Designing a minibinder against a MarR family regulator

A glutamate stands out on one helix of this target, a DNA-binding MarR family transcriptional regulator from Pseudomonadota. Its side chain offers a charged tip and a short nonpolar stem, in a site that mixes acidic residues with leucines and alanines.

Target sequence: MQNKVDLVNQVDDTAEQIFESIHTLMHQYRALQFAAIRADELGLTHMEGKVLGYFSRHPGASQSDLAQHSGRDKAQLTRLIARLKEAGLLQAHADARDRRTVRLTLTAEGEALHDTLRQQGRQLAAKAMGGIAAAQRRELLQLLQQVKCNLDQPD

Starting binder, 68 residues long: ETLEELEAQMTPKERRRMRIMRFVFEALYKRGKLSLDKLPFSPEQMEEIMQNPRMARYFQRMLKKFFQ

Co-folded model of the target and the binder:
Amino acid sequence: MQNKVDLVNQVDDTAEQIFESIHTLMHQYRALQFAAIRADELGLTHMEGKVLGYFSRHPGASQSDLAQHSGRDKAQLTRLIARLKEAGLLQAHADARDRRTVRLTLTAEGEALHDTLRQQGRQLAAKAMGGIAAAQRRELLQLLQQVKCNLDQPD
Amino acid sequence: ETLEELEAQMTPKERRRMRIMRFVFEALYKRGKLSLDKLPFSPEQMEEIMQNPRMARYFQRMLKKFFQ
Repeated sequence: MQNKVDLVNQVDDTAEQIFESIHTLMHQYRALQFAAIRADELGLTHMEGKVLGYFSRHPGASQSDLAQHSGRDKAQLTRLIARLKEAGLLQAHADARDRRTVRLTLTAEGEALHDTLRQQGRQLAAKAMGGIAAAQRRELLQLLQQVKCNLDQPD
Repeated sequence: ETLEELEAQMTPKERRRMRIMRFVFEALYKRGKLSLDKLPFSPEQMEEIMQNPRMARYFQRMLKKFFQ
């Protein structure tokens, strides 16, 4: 009985191991990034940092756009957005054509905080690539892009 | 009064708001991007800060720190 479950896990686990490794790496990366700016002293969470990044790339997006992009619980996102607005990092605007739609942008403070996190991220990425040749880095990137392309395929 | 002493008089919400502001000012200052005529605030944010005596006092002390 034990062997049947173990066998299934062993046979097809390389792809799952890669995804588990990506998850673990991103968690570690963000923890180090946040520690470098002492994010605990600011009360800034990993998810709040991700939300700031989203609106940096998509200024004027709605909360619904974020929910669709992230696939996360709407109530959780509402609370995260409220905390970021309260901290002065996000600002809301009513849509001129549909007043039920709230559009969000980073404040100047939000942009500065996001830029600081991004700079720490670049420093950590350089450290993490230590001992990995440039050709290997390019191949890794190409493989990750292929994985993403496969996930983007409609089925 | 030091910035830490002012923080002690604040609610947790006020403290988080002002600690984040201080962090951002320090980051902009280190990059040479902090100036009095282009502070990183909307008029609405400035009004919110100035209407709260605790936050207004902290903000004025921060300006002294960075522009003295």

Every structure here is a computer prediction, and every outcome is calculated from the modelled interface rather than measured.

That glutamate is target Glu109, met at the start by binder residues from helix 2, helix 3 and the loop between them. Helix 2 supplies the rest of the interface. Each candidate is made from the running best, initially the starting binder, and compared with it. All mutations are in the binder.

Problem 1. What does p.Phe41Ile do in the loop after helix 2?

Solution. Predicted affinity rises, and this candidate becomes the running best. Binder Phe41 rests against target Glu109, which isoleucine only grazes. Binder Arg19 gains a hydrogen bond to the backbone of target Glu41, while binder Arg16 and Ile20 lose contact with target Leu42. These mixed changes do not clearly explain the gain.

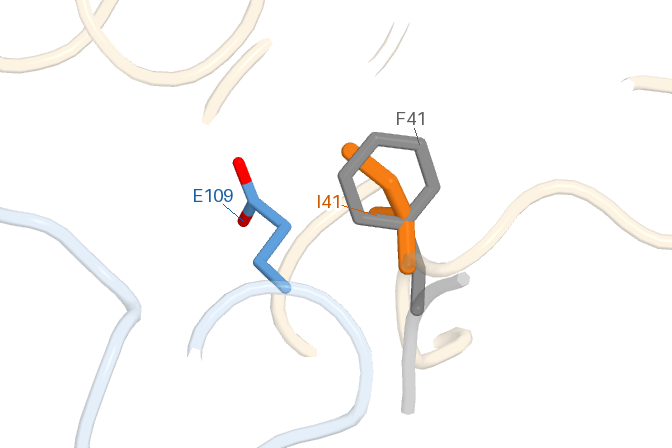
The p.Phe41Ile mutation beside target Glu109, with the old side chain gray, the new one orange and the target's residues blue. Here and below, any dashes link polar atoms that lie close in one sampled model; the discussion ignores those that don't recur across predictions.

Problem 2. How does p.Lys13Trp/p.Val24Leu/p.Arg31Met/p.Gln45Trp, spanning helices 2 and 3, fare?

Solution. Predicted affinity falls sharply, so the running best stands. Binder Trp13 lies against target Glu86 and bonds to its backbone, but lacks lysine's salt bridge. Binder Leu24 trades target Glu109 for Ala112, a contact binder Leu28 loses, while binder Met31 and Trp45 settle against target Gln119 and Glu109 respectively. Removing positive charge and adding bulk may suit this acidic surface poorly, though no single mutation can be blamed.

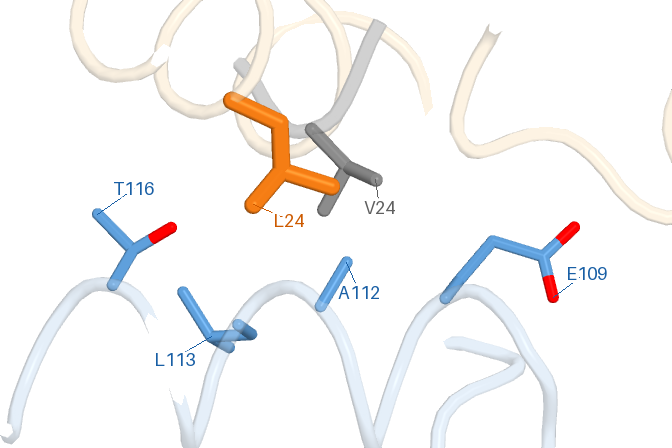
The p.Val24Leu mutation with target Glu109, Ala112, Leu113 and Thr116.

Problem 3. What follows from shortening a helix 2 side chain with p.Leu28Ala?

Solution. Predicted affinity holds about level, and the mutation is not kept. Binder position 28 loses its contact with target Ala112, but binder Val24 takes up that residue and binder Ala27 meets target Thr116, which may compensate.

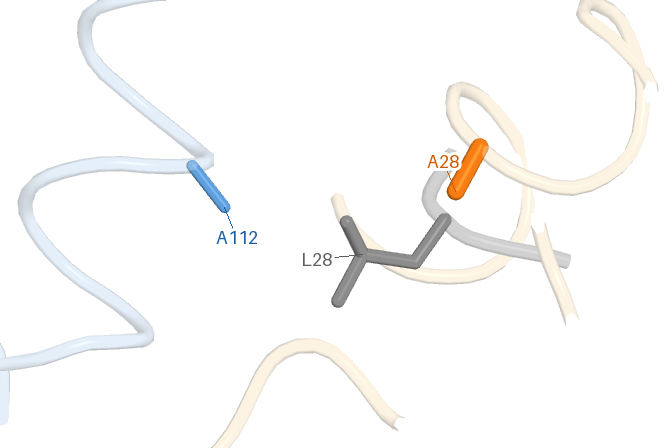
The p.Leu28Ala mutation beside target Ala112.

Problem 4. What does p.Leu28Tyr do at the same position?

Solution. It brings a rise in predicted affinity, and Tyr28 joins the running best. Like leucine, the tyrosine covers target Ala112, and it adds a hydrogen bond to target Asp115. Binder Ala27 and Arg31 also come to rest on target Thr116 and Gln119 respectively. A large aromatic ring may help seat this end of the helix.

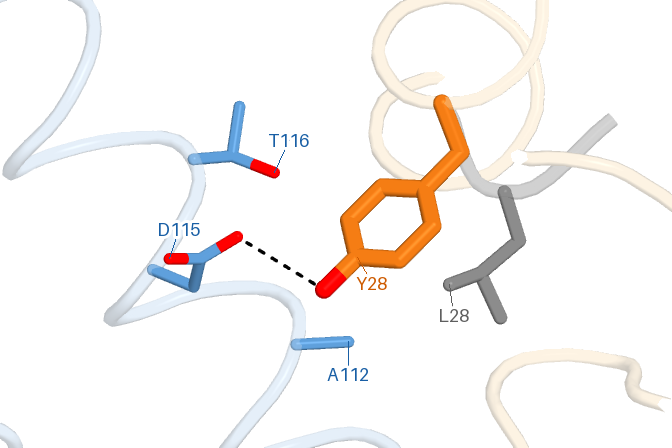
The p.Leu28Tyr mutation with target Ala112, Asp115 and Thr116.

Problem 5. What happens with p.Lys13Glu/p.Arg16Val/p.Arg19His/p.Phe23His, all in helix 2?

Solution. Predicted affinity falls steeply, and the candidate is dropped. The binder cannot be placed reliably, so only the old contacts offer clues. Binder Lys13 pairs with target Glu86, which a glutamate could repel. Binder Arg16 pairs with target Glu48 and bonds to the backbone of target Leu42, Gly43 and Arg83, something valine's side chain cannot do. Binder Arg19 makes only glancing contact, but Phe23 fills a largely nonpolar patch that may disfavor histidine. Their separate effects are unknown.

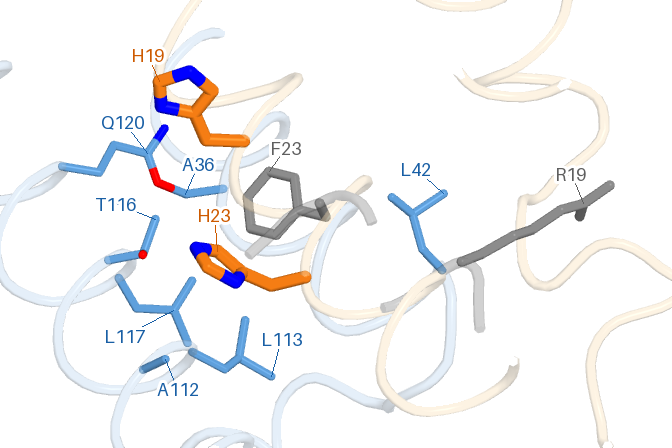
The p.Phe23His and p.Arg19His mutations with target residues including Leu42, Leu113 and Thr116.

Problem 6. How does another helix 2 set, p.Arg16Ile/p.Arg19Phe/p.Ala27Gln/p.Tyr28Met, compare?

Solution. There is a large fall in predicted affinity, and nothing is carried forward. Again no dependable bound arrangement emerges. The mutations remove the polar groups of binder Arg16, Arg19 and Tyr28 and enlarge the side chain facing target Thr116. Both this candidate and the previous one replace Arg16 and Arg19. The richer contacts of Arg16 make it the likelier contributor, but neither is isolated.

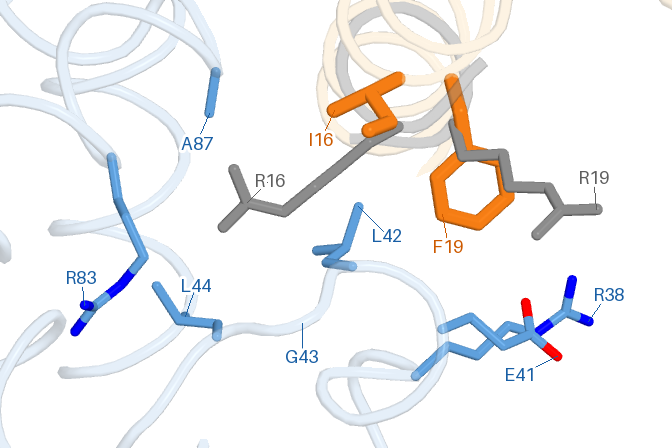
The p.Arg16Ile and p.Arg19Phe mutations with target residues including Glu41, Leu42, Gly43 and Arg83.

Problem 7. What is the effect of p.Glu1Met/p.Lys13Val/p.Asp37Glu/p.Gln45Ser?

Solution. Predicted affinity rises, and all four mutations enter the running best. Binder loop positions 1 and 37 have no stable target contact before or after. Binder Val13 still leans on target Glu86, without the salt bridge. In helix 3, Gln45's bonds to the backbone of target Gly88 and Glu109 give way to a Ser45 hydrogen bond with Glu109. In the binder loop, Ser42 gains a backbone hydrogen bond to that glutamate, Lys33 pairs with target Asp115 and Pro40 meets target Ala112, while binder Met21 lets go of Glu109. The smaller serine may let the loop settle, but the credit belongs to the set.

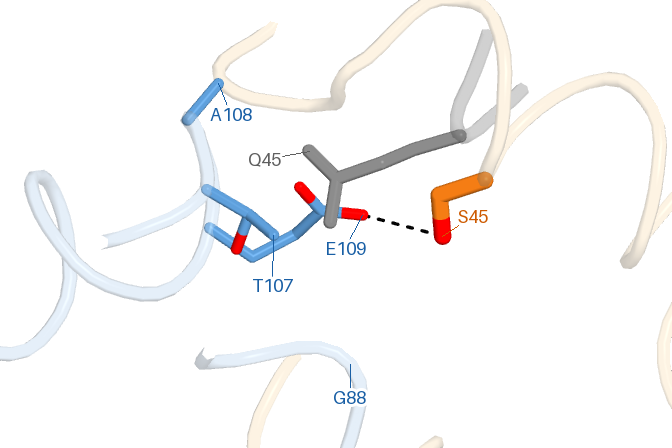
The p.Gln45Ser mutation with target Gly88, Thr107, Ala108 and Glu109.

Problem 8. What comes of p.Val24Ser/p.Lys33Asn/p.Pro40Leu/p.Ile41Arg, in helix 2 and the following loop?

Solution. Predicted affinity falls far below that of the running best, which stays. Binder Ser24 keeps valine's contact with target Ala112 but not Leu113. Binder positions 33, 40 and 41 disengage from target Asp115, Ala112 and Glu109 respectively, and binder Tyr28 and Ser42 lose their hydrogen bonds to the target. Thinner nonpolar packing and a detached loop probably act together.

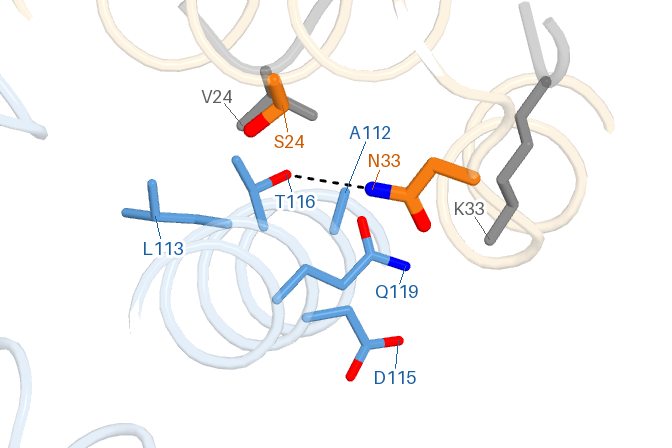
The p.Val24Ser and p.Lys33Asn mutations with target residues including Ala112, Leu113 and Asp115.

Problem 9. What does adding a hydroxyl in helix 2 with p.Phe23Tyr do?

Solution. Predicted affinity barely moves, and Phe23 stays. The phenylalanine nestles among target Ile37, Leu42, Leu113 and Thr116. Tyrosine exchanges Ile37 for target Asp40 and hydrogen-bonds to target Gln120. That bond may only repay the cost of taking the hydroxyl out of water.

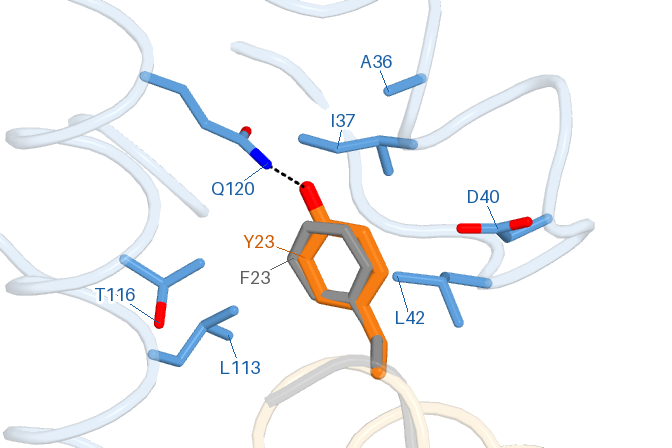
The p.Phe23Tyr mutation with target residues including Ile37, Asp40, Leu42 and Gln120.

Problem 10. How does the binder respond to p.Pro40Tyr in the loop?

Solution. Its predicted affinity is much the same, so proline is retained. Both residues lie against target Ala112. Binder Tyr40 adds a hydrogen bond between its backbone and that of target Glu109, while binder Lys33 loses its salt bridge to target Asp115.

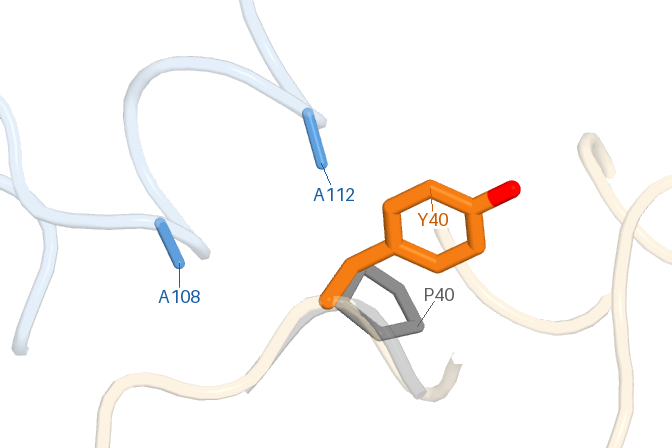
The p.Pro40Tyr mutation with target Ala108 and Ala112.

Problem 11. What about a positive charge there, with p.Pro40Arg?

Solution. No real change in predicted affinity results, and the running best stands. Arginine keeps the contact with target Ala112, and binder Lys33 again loses its salt bridge. Proline's rigid ring appears unnecessary here.

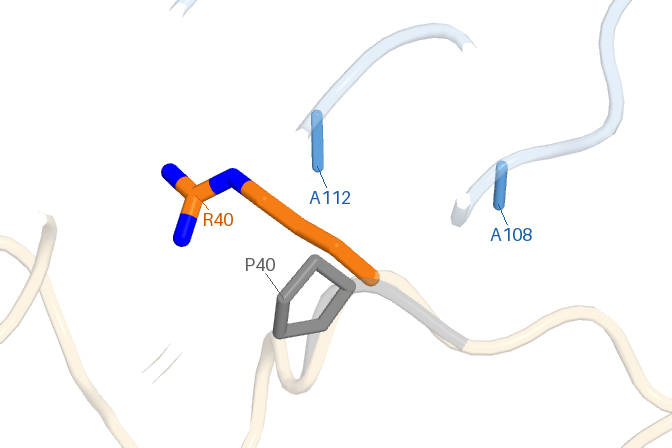
The p.Pro40Arg mutation with target Ala108 and Ala112.

Problem 12. What follows from lengthening a helix 2 side chain with p.Ala27Leu?

Solution. Predicted affinity falls heavily, and Ala27 is kept. Leucine still touches target Thr116, but binder Tyr28 and Arg31 lose their hydrogen bond and salt bridge, respectively, to target Asp115. Arg31 also swaps packing against target Gln119 for a hydrogen bond. The gap probably suits a methyl group, with leucine wedging the helices apart.

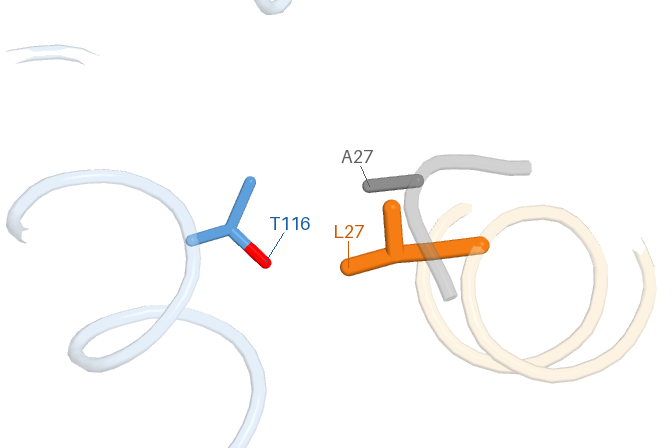
The p.Ala27Leu mutation beside target Thr116.

Problem 13. How does p.Tyr28Trp fare at the next position along?

Solution. Predicted affinity stays about even, and Tyr28 remains. Tryptophan covers target Ala112 without bonding to target Asp115. This suggests that tyrosine's advantage over leucine owes more to its ring than to its hydrogen bond.

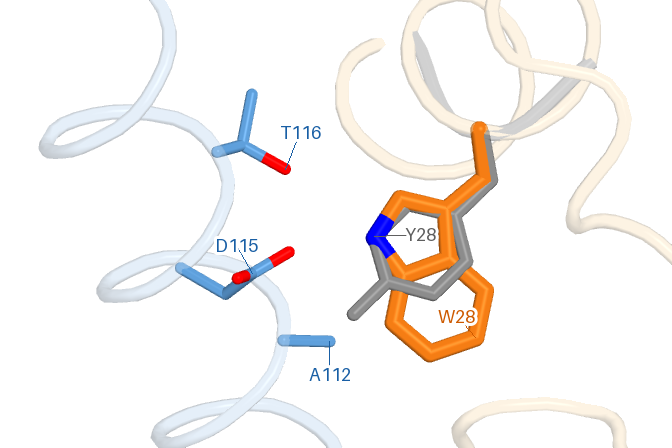
The p.Tyr28Trp mutation with target Ala112, Asp115 and Thr116.

Problem 14. What does the branched side chain of p.Pro40Val do in the loop?

Solution. It leaves predicted affinity essentially unchanged and is not adopted. Valine takes over proline's contact with target Ala112, and the salt bridge of binder Lys33 disappears. Very different side chains seem able to serve here.

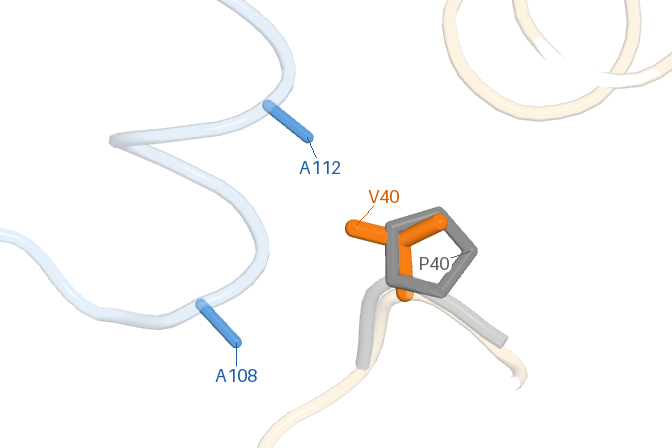
The p.Pro40Val mutation with target Ala108 and Ala112.

Problem 15. What is the effect of p.Val13Thr, early in helix 2?

Solution. Predicted affinity holds steady, and Val13 stays. Valine and threonine have similar shapes and both lean on target Glu86, so the hydroxyl apparently adds little and costs little.

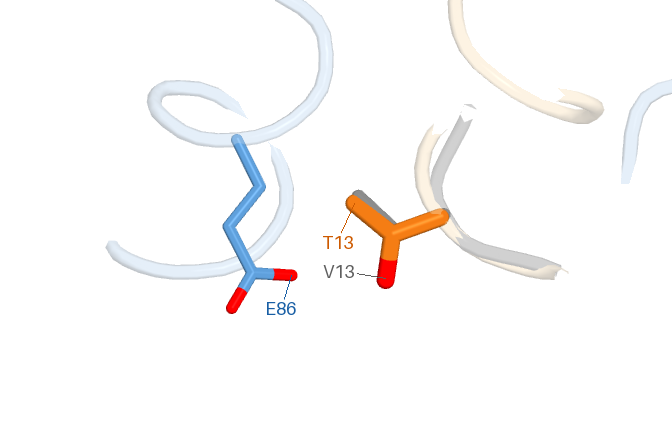
The p.Val13Thr mutation beside target Glu86.

Problem 16. One turn further on, what does p.Arg17Leu do?

Solution. Predicted affinity falls, so Arg17 is retained. Both side chains rest on target Ala87, and the contacts do not explain the loss. One possibility is that arginine's charge attracts the acidic site from a distance.

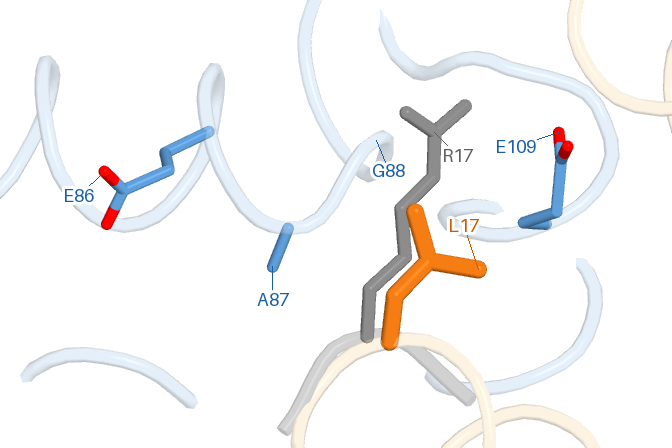
The p.Arg17Leu mutation with target Glu86, Ala87, Gly88 and Glu109.

Problem 17. How does p.Lys33Arg, exchanging basic residues in the loop, compare?

Solution. The two are about equal in predicted affinity, and lysine stays. Arginine lacks the salt bridge to target Asp115, while binder Arg19 gains packing against target Glu41. As with the position 40 variants, the bridge looks dispensable.

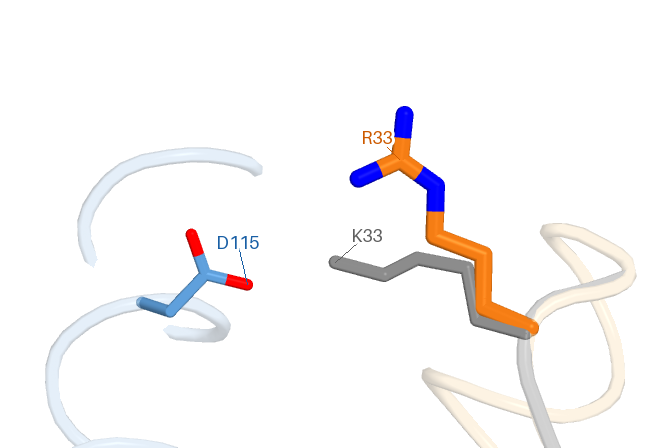
The p.Lys33Arg mutation beside target Asp115.

Problem 18. What happens when p.Phe23Val puts a smaller side chain in helix 2?

Solution. Predicted affinity hardly shifts, and the running best is unchanged. Valine reaches target Ile37 and Leu42 but not Leu113 or Thr116, and binder Arg22 comes near the like-charged target Arg38. The contacts do not explain why this costs so little.

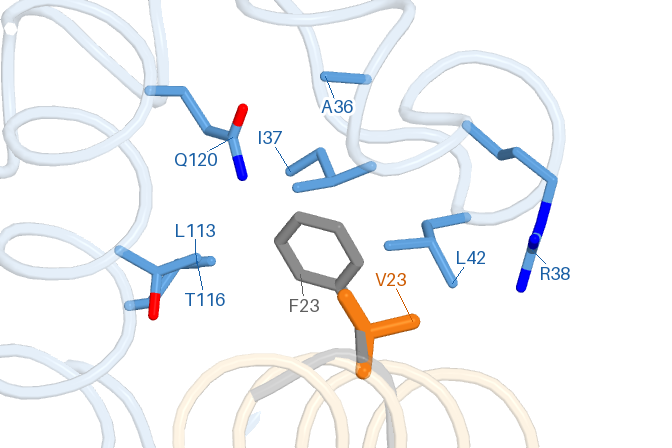
The p.Phe23Val mutation with target residues including Ile37, Arg38, Leu42 and Leu113.

Problem 19. What does the flexible side chain of p.Phe23Met do there?

Solution. Predicted affinity is level again, and Phe23 stays. Methionine also keeps only target Ile37 and Leu42. Every tolerated residue here touches Leu42, so covering that side of the patch may be enough.

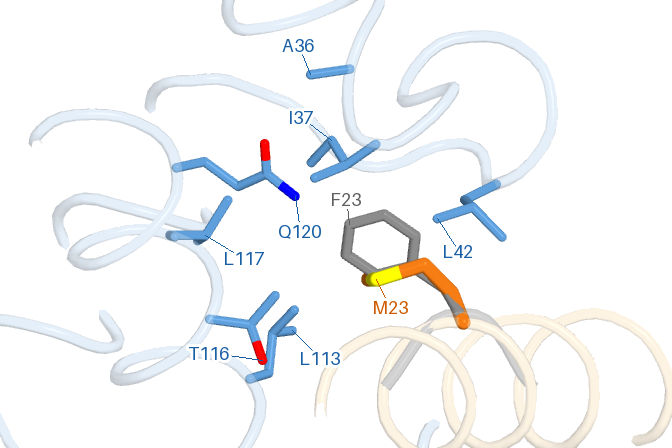
The p.Phe23Met mutation with target residues including Ile37, Leu42, Leu113 and Thr116.

The overall best is candidate 7, which carries p.Glu1Met/p.Lys13Val/p.Leu28Tyr/p.Asp37Glu/p.Phe41Ile/p.Gln45Ser. Its predicted affinity is far above that of the starting binder, and its interface is modelled with confidence.

Final sequence: MTLEELEAQMTPVERRRMRIMRFVFEAYYKRGKLSLEKLPISPESMEEIMQNPRMARYFQRMLKKFFQ

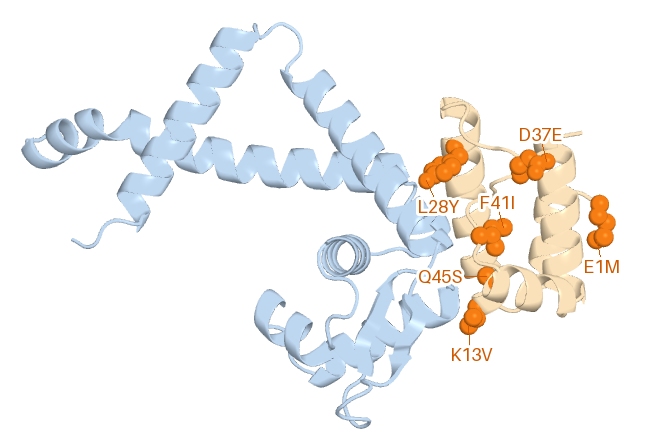
The whole final complex, with the target pale blue, the binder pale orange and the side chains that differ from the start as orange spheres.

Against this target, the predictions favor a helix with a nonpolar middle and basic residues toward either end. In the middle, binder Ile20, Phe23 and Val24 cover target Ile37, Leu42, Leu89 and Leu113. Binder position 23 accepts aromatic or aliphatic side chains, position 27 favors a small one opposite target Thr116, and position 28 does best with an aromatic ring over target Ala112. Toward the ends, binder Arg16 engages target Glu48 and nearby backbone and binder Arg31 pairs with target Asp115, though neither is tested alone. Binder position 17 prefers arginine to leucine.

Around target Glu109, the favored arrangement has binder Ile41 for packing and Ser42 and Ser45 for hydrogen bonds. Binder position 40 is permissive, and positions 13 and 33 accept similar replacements. The predictions argue against bulk at position 27 and a nonpolar replacement for Arg17. Less certainly, since the evidence comes from combined mutations, they also argue against stripping other positive charges from helix 2, or making position 24 polar while disturbing the loop that holds target Glu109.